Biochemist: The target is the mRNA interferase RelE/StbE from a Methanofollis species.

Target sequence: MIWRIVITPGAERDFTRFQLHEKQRIKNRLYQLAEEPHPRRHLKKLKGHQDSPLYSLRVGRFRILLALEDDTLVIIVIEIGDRRNIYKSY

Starting minibinder: MTKRERVIIELNKLKEMVNNVGIKELLKQVKIFQDAMEAYSKISDISRKELLKIFVMAHMSDFLLEDGELENARKLTKKLIKRVRGVL

Computed backbone of the complex, before any changes:
């Protein structure tokens, strides 16, 4: 079963700050995750609003915030953080 | 005590401590705030978009604290406090 990756505008902005090899590493890990029938096994569950818990995936120094939509099999990439880019937009 | 009142209490604790405590105490209180906010979110009329922003900010503050970035976490936590106060 293959999940579809959706990248939000916020996460797209995060990508503009990363080097090409960093972007590729993150994208490769996301594609591997999308090929899992049970991607939650590889994710840390985080607090969120009632119906949409958040998840994090660690890729090297990066922490990727995700939401999962089971009905449509979508992995939504909300934010990609490291210590240098967390403060923008806040 | 209502869930809204609990969020206010935990937010006020964050405001009192954000400049005065180290990483461990601040991280603990941010997590306590998250629990209170999650419980309140289930009954609140705060928009889904605004709730998402609040929880993203809280988790980014946690990540900064876990990475030893105390001053940057303090800045983000102050912005979180202001944003939550705006929707209570």
């Amino acid at each position: 079963m293959i999940w579809r990756i959706v990248i939000t505008p916020g996460a797209e902005r995060d990508f503009t700050r990363f080097q090409l090899h960093e972007k590729q590493r993150i994208k490769n890990r996301l594609y591997q995750l999308a090929e899992e029938p049970h991607p939650r096994r590889h994710l840390k569950k985080l607090k969120g609003h009632q119906d949409s818990p958040l998840y994090s995936l660690r890729v090297g120094r990066f922490r990727i915030l995700l939401a999962l939509e089971d009905d449509t099999l979508v992995i939504i990439v909300i934010e990609i953080g490291d210590r240098r880019n967390i403060y923008k937009s806040y | 005590m209502t869930k809204r009142e609990r969020v206010i209490i935990e937010l006020n604790k964050l405001k009192e401590m954000v400049n005065n405590v180290g990483i461990k105490e601040l991280l603990k209180q941010v997590k306590i705030f998250q629990d209170a906010m999650e419980a309140y979110s289930k009954i609140s009329d705060i928009s889904r978009k605004e709730l998402l922003k609040i929880f993203v900010m809280a988790h980014m503050s946690d990540f900064l604290l876990e990475d030893g970035e105390l001053e940057n976490a303090r800045k983000l936590t102050k912005k979180l406090i202001k944003r939550v106060r705006g929707v209570l």

Structural biologist: All the structures and binding changes here are computed predictions, not laboratory measurements.

Biochemist: We begin on the binder's third helix, with threonine in place of Val56 and aspartate in place of Met60. Both old residues rest against the target's Leu65 and Glu79, and Met60 also meets Ile86. What is the consequence for binding?

Structural biologist: Predicted binding is enhanced, so this becomes the reference, the design that new mutations build on. Thr56 makes only glancing contacts, while Asp60 forms a salt bridge with the target's Arg63, hydrogen-bonds to Tyr90 and touches Ile86. Those polar bonds may explain the gain, though both mutations arrive together.

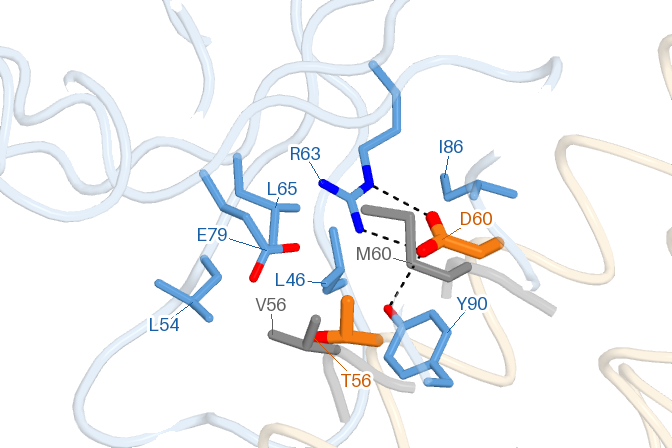
Aspartate in place of Met60 and threonine in place of Val56 near the target's Arg63, Leu65 and Tyr90, with old side chains gray, new ones orange and target residues blue. Each close-up shows one of several predicted models, with close polar atoms joined by dashes; only those that persist from model to model count as bonds in the text.

Biochemist: Next comes glutamate in place of both Asp35 and Asp60, which pair with the target's Lys47 and Arg63 respectively. What does that do to affinity?

Structural biologist: It lowers predicted affinity sharply, leaving no reliable binding arrangement. Both charges are preserved, so the extra length may be at fault, at either position or both.

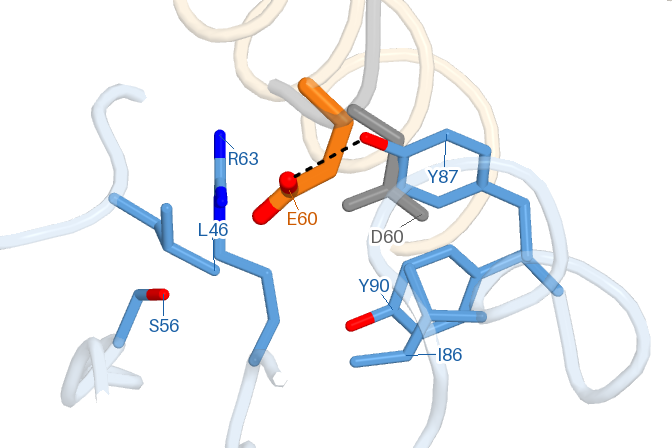
Glutamate in place of Asp60, with the target's Arg63, Ile86 and Tyr90.

Biochemist: Lys31, on the binder's second helix, lies near the target's similarly charged Lys44. Will leucine in place of Lys31 let the binder engage more strongly?

Structural biologist: No, far less strongly in the prediction, which cannot settle on a complex. Removing a repulsion ought to help, so the contacts don't explain this.

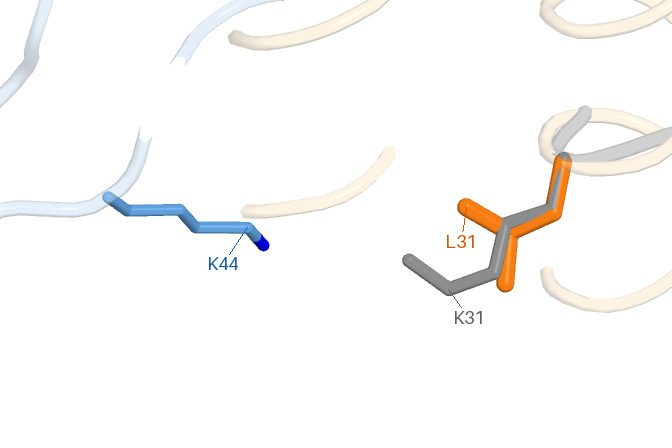
Leucine in place of Lys31, overlaid on the reference pose beside the target's Lys44.

Biochemist: The binder's Met57 leans on the target's Tyr90, and its Glu66 pairs with Lys44. How does glutamine in place of both alter recognition?

Structural biologist: Predicted recognition worsens greatly, and the binder's placement becomes uncertain. Losing a nonpolar contact, a salt bridge or both could be responsible.

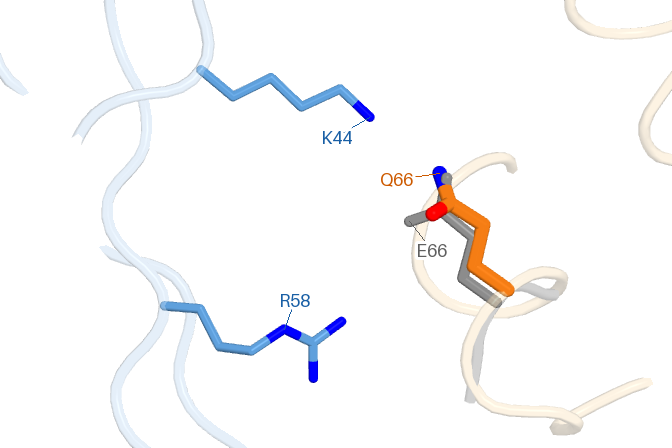
Glutamine in place of Glu66, overlaid on the reference pose near the target's Lys44 and Arg58.

Biochemist: Now take phenylalanine in place of Leu64, which touches the target's Arg83 and Ile86, and aspartate in place of Asn72, on the fourth helix against the target's Tyr87. Briefly, how does binding change?

Structural biologist: The pair boosts predicted binding and becomes the reference. Phe64 keeps the same partners, while Asp72 only grazes Tyr87. The ring may cover that patch better, or the added acid may suit this basic surface; the two effects can't be separated.

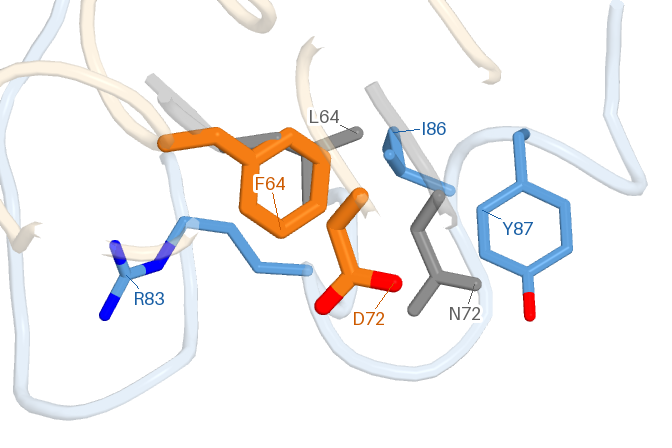
Phenylalanine in place of Leu64 and aspartate in place of Asn72, with the target's Arg83, Ile86 and Tyr87.

Biochemist: The binder's Glu66 now bridges to the target's Lys44 and Arg58. With aspartate in place of Glu66, would it hold on more firmly?

Structural biologist: No, less firmly, according to the model. Asp66 keeps Lys44 but loses Arg58, probably because it is one carbon shorter. Glutamate stays.

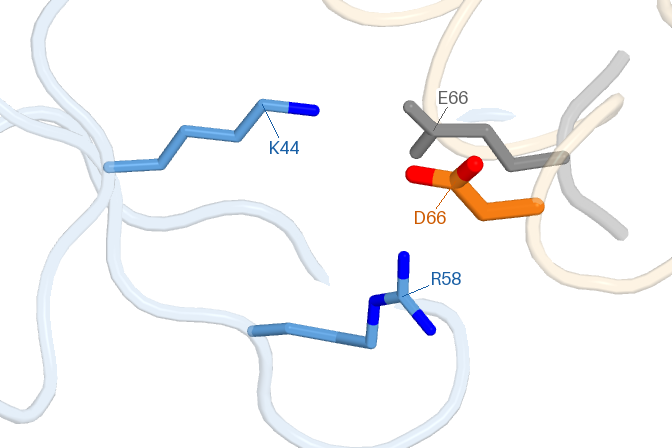
Aspartate in place of Glu66, with the target's Lys44 and Arg58.

Biochemist: Consider asparagine in place of Arg48, which skims the target's Asp51, and phenylalanine in place of His59, which sits against the target's Lys44, Leu46 and Ser56 and hydrogen-bonds to that serine. How would you sum up the effect?

Structural biologist: Reduced binding is predicted. Asn48 brushes the target's His49. Phe59 keeps the histidine's neighbours but cannot make its hydrogen bond, a plausible cost, although Asn48 may contribute.

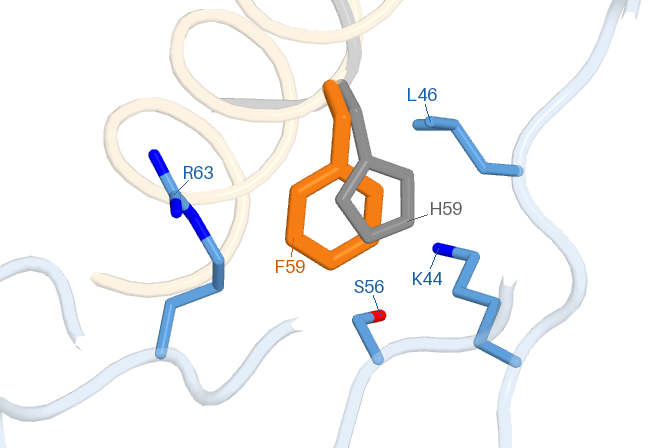
Phenylalanine in place of His59, with the target's Lys44, Leu46 and Ser56.

Biochemist: Then there is phenylalanine in place of Gln34, which rests on the target's Lys47, with asparagine in place of Asp72, at the edge of Tyr87. What happens to affinity?

Structural biologist: Predicted affinity falls steeply, with no dependable docking. Asn72 is tolerated in earlier designs, which casts suspicion on position 34, though it isn't tested alone.

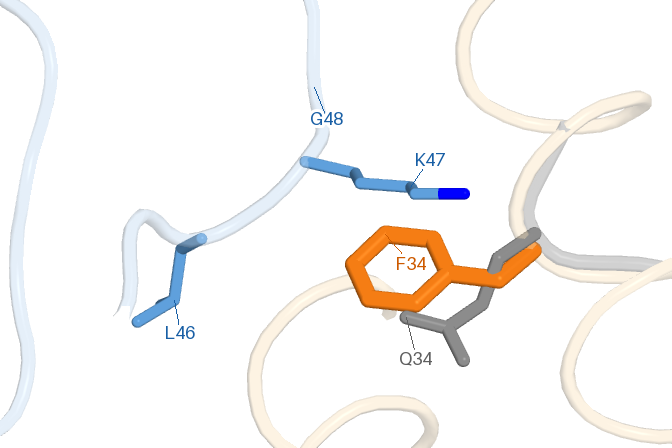
Phenylalanine in place of Gln34, overlaid on the reference pose by the target's Leu46, Lys47 and Gly48.

Biochemist: The binder's Ser41 hydrogen-bonds to the backbone of the target's His49, and Asp60 holds Arg63 and Tyr90. Will asparagine in place of Ser41 and leucine in place of Asp60 strengthen engagement?

Structural biologist: No, the model expects it to be much weaker and finds no convincing complex. Leucine can make neither of the aspartate's polar bonds, and asparagine may fit the serine's spot poorly.

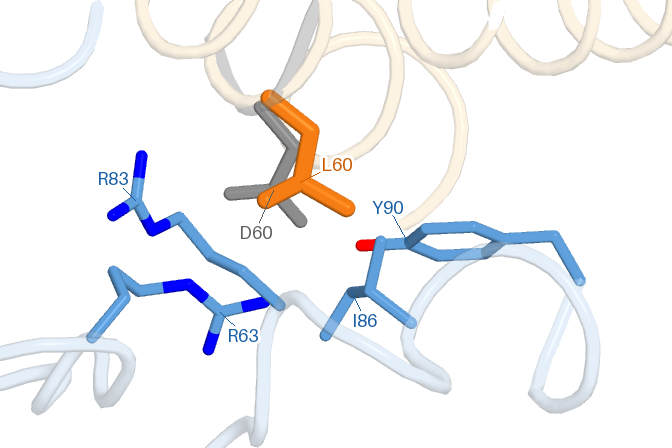
Leucine in place of Asp60, overlaid on the reference pose near the target's Arg63, Ile86 and Tyr90.

Biochemist: How does recognition respond to glutamate in place of Gln34, against the target's Lys47, together with alanine in place of Asp60, the partner of Arg63 and Tyr90?

Structural biologist: It worsens drastically in the prediction, and the binding position is unresolved. An acid near Lys47 looks reasonable, so I suspect the alanine, but this pair cannot settle that.

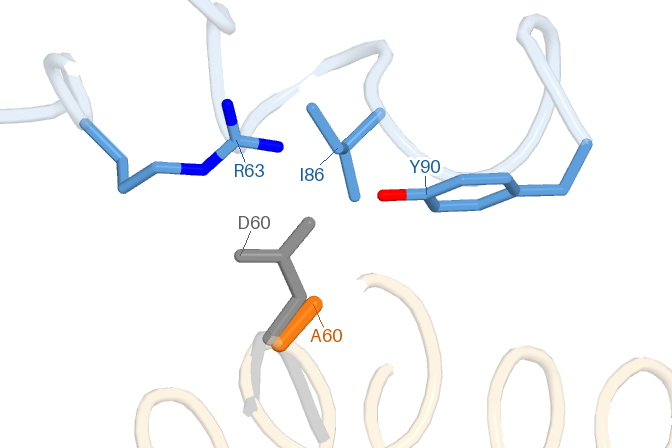
Alanine in place of Asp60, overlaid on the reference pose beside the target's Arg63, Ile86 and Tyr90.

Biochemist: This round has alanine in place of His59, which contacts the target's Lys44, Leu46 and Ser56, and histidine in place of Phe64, which covers Arg83 and Ile86. The effect?

Structural biologist: It severely erodes predicted binding, and no trustworthy pose emerges. Alanine gives up both bulk and a hydrogen bond, while histidine brings polarity to a partly nonpolar patch. Either could matter.

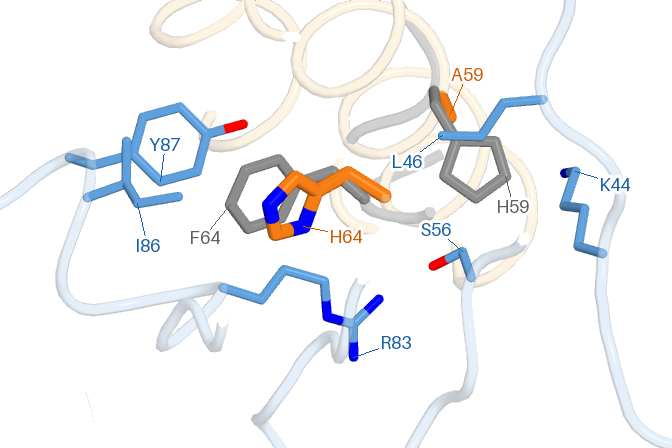
Alanine in place of His59 and histidine in place of Phe64, with the target's Lys44, Leu46, Ser56, Arg83 and Ile86.

Biochemist: The binder's Phe55 lies against the target's loop at Lys47 and Gly48. Would tyrosine in place of Phe55 give a firmer hold?

Structural biologist: No, the predicted hold is looser. Tyrosine touches the same residues, so the contacts offer little explanation. Perhaps its hydroxyl is partly buried without a partner.

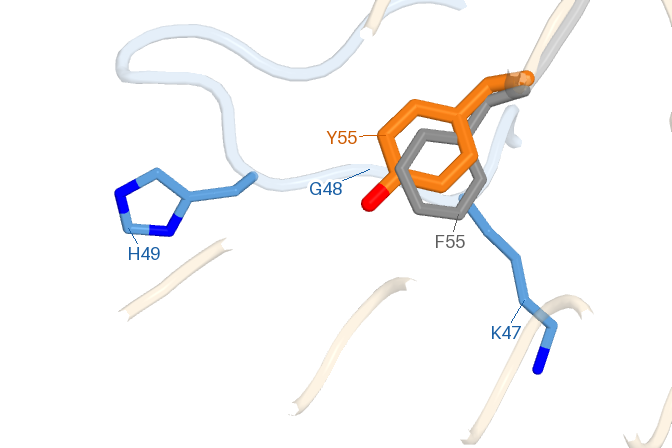
Tyrosine in place of Phe55, with the target's Lys47, Gly48 and His49.

Biochemist: On the binder's fourth helix, Leu76 nestles against the target's Tyr87 and Tyr90. What follows from tryptophan in place of Leu76?

Structural biologist: Greatly reduced binding is predicted. Trp76 keeps Tyr90 but trades Tyr87 for Ile86, and the binder's Asp67 loses its salt bridge to the target's Arg83. The large ring probably shifts how the partners sit together.

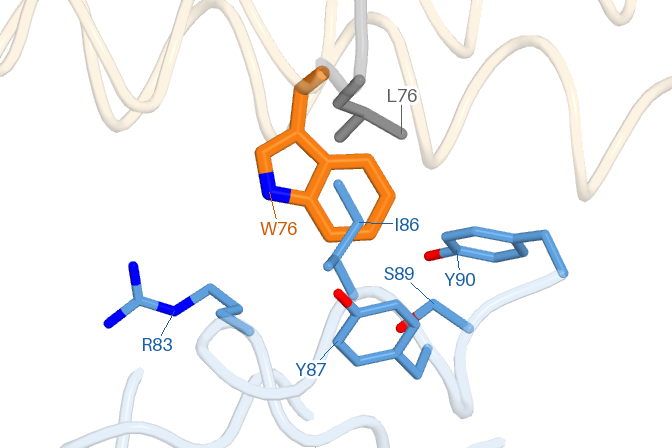
Tryptophan in place of Leu76, with the target's Ile86, Tyr87 and Tyr90.

Biochemist: The binder's Glu38 touches the target's Lys47 and hydrogen-bonds to the Gly48 backbone, while Met57 meets Tyr90. What do arginine in place of Glu38 and glutamine in place of Met57 do to affinity?

Structural biologist: They lower predicted affinity heavily, leaving the complex ill-defined. Arginine brings positive charge beside Lys47. But Gln57 also features in an earlier large loss, so neither mutation can take the blame alone.

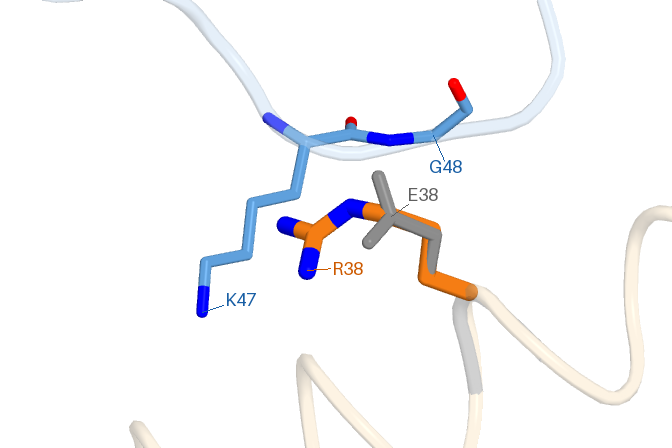
Arginine in place of Glu38, overlaid on the reference pose by the target's Lys47 and Gly48.

Biochemist: The binder's Phe63 rests against the target's Lys44, Arg58 and Arg63. Will aspartate in place of Phe63 make it engage more strongly?

Structural biologist: Yes, more strongly by prediction, and this is the new reference. Asp63 forms salt bridges with the target's Lys44, Arg58 and Arg83. This single mutation suggests that the basic cluster gains more from an opposite charge than from an aromatic surface.

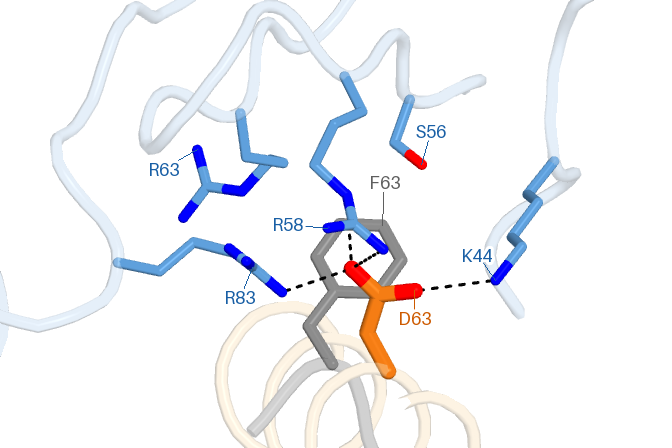
Aspartate in place of Phe63, with the target's Lys44, Arg58, Arg63 and Arg83.

Biochemist: The binder's Leu51 only brushes the target's His49. How does lysine in place of Leu51 alter recognition?

Structural biologist: Predicted recognition improves, so the lysine joins the reference. Its contact with His49 is just as faint. Elsewhere, the binder's Lys42 gains a hydrogen bond to the target's Gln50, while its Arg48 loses a salt bridge to the target's Asp51. The contacts give no clear reason for the gain.

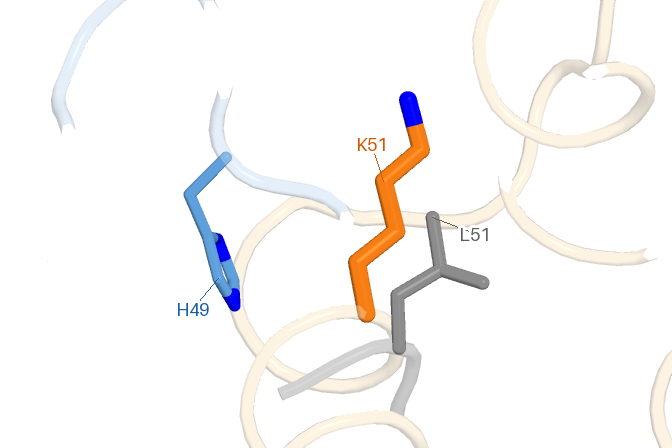
Lysine in place of Leu51, with the target's His49.

Biochemist: Take serine in place of Phe55, against the target's Lys47 and Gly48, and valine in place of Lys79, against its Tyr87. How does binding change?

Structural biologist: The pair erodes predicted binding. Ser55 touches the target's Leu46 and hydrogen-bonds to the Lys47 backbone, and Val79 meets Tyr87 and Tyr90. However, the binder's Glu38 and Lys42 lose their hydrogen bonds to the target's Gly48 and Gln50. The phenyl ring may help seat that loop, though valine's share is unknown.

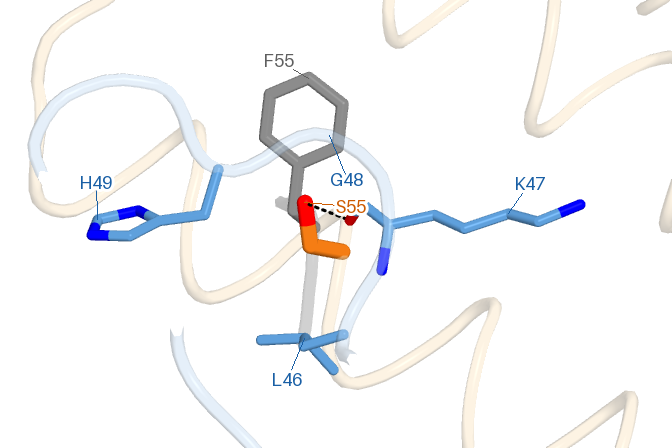
Serine in place of Phe55, with the target's Leu46, Lys47 and Gly48.

Biochemist: Asp60 still bonds to the target's Arg63 and Tyr90 and touches Ile86. With alanine in place of Asp60, and nothing else changed, would the binder hold more firmly?

Structural biologist: No, far less firmly in the model, with no credible docking. This isolates position 60: the design appears to depend on the aspartate, presumably for its salt bridge and hydrogen bond.

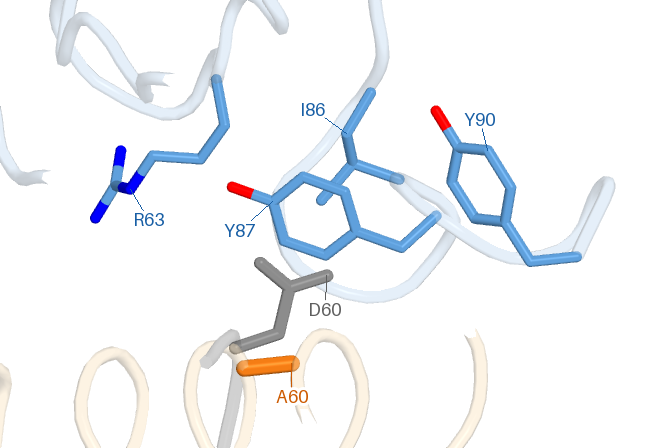
Alanine in place of Asp60, with the target's Arg63, Ile86 and Tyr90.

Biochemist: Which design comes out best overall?

Structural biologist: The one carrying Lys51, Thr56, Asp60, Asp63, Phe64 and Asp72. It has a confidently modelled interface and is predicted to bind far better than the start.

Its sequence: MTKRERVIIELNKLKEMVNNVGIKELLKQVKIFQDAMEAYSKISDISRKEKLKIFTMAHDSDDFLEDGELEDARKLTKKLIKRVRGVL

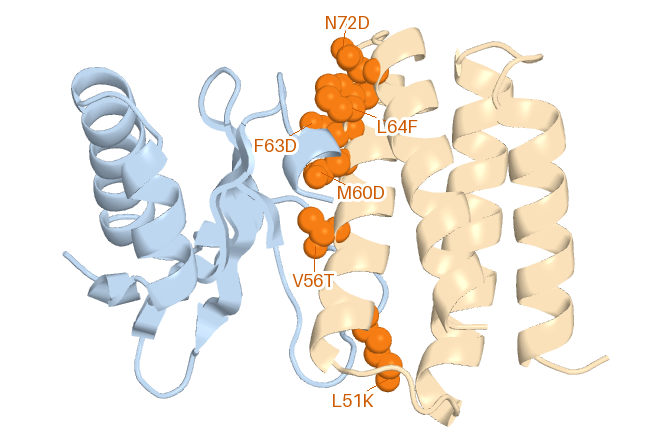
The whole final complex, with the target pale blue, the binder pale orange and side chains that differ from the start as orange spheres.

Biochemist: So what does this target want from a binder?

Structural biologist: The predictions favor well-placed acids along the binder's third helix. Asp60 serves the target's Arg63 and Tyr90, while Asp63, Glu66 and Asp67 engage its cluster of Lys44, Arg58 and Arg83. Reach seems to matter, with glutamate preferred to aspartate at 66.

Around that core, the favored design sets Phe55 against the target's Lys47 and Gly48, with Asp35 and Glu38 gripping the same loop. His59 offers a ring that hydrogen-bonds to the target's Ser56. Nonpolar Met57, Phe64 and Leu76 cover the target's Ile86, Tyr87 and Tyr90, although the evidence for Met57, His59 and Phe64 comes from paired mutations.

The predictions argue against stripping the acid from binder position 60, enlarging Leu76 to tryptophan, adding a hydroxyl to Phe55 or putting leucine in place of Lys31. That last result also cautions against removing positive charge indiscriminately: the best design keeps Lys31 and gains Lys51, for reasons the contacts leave open.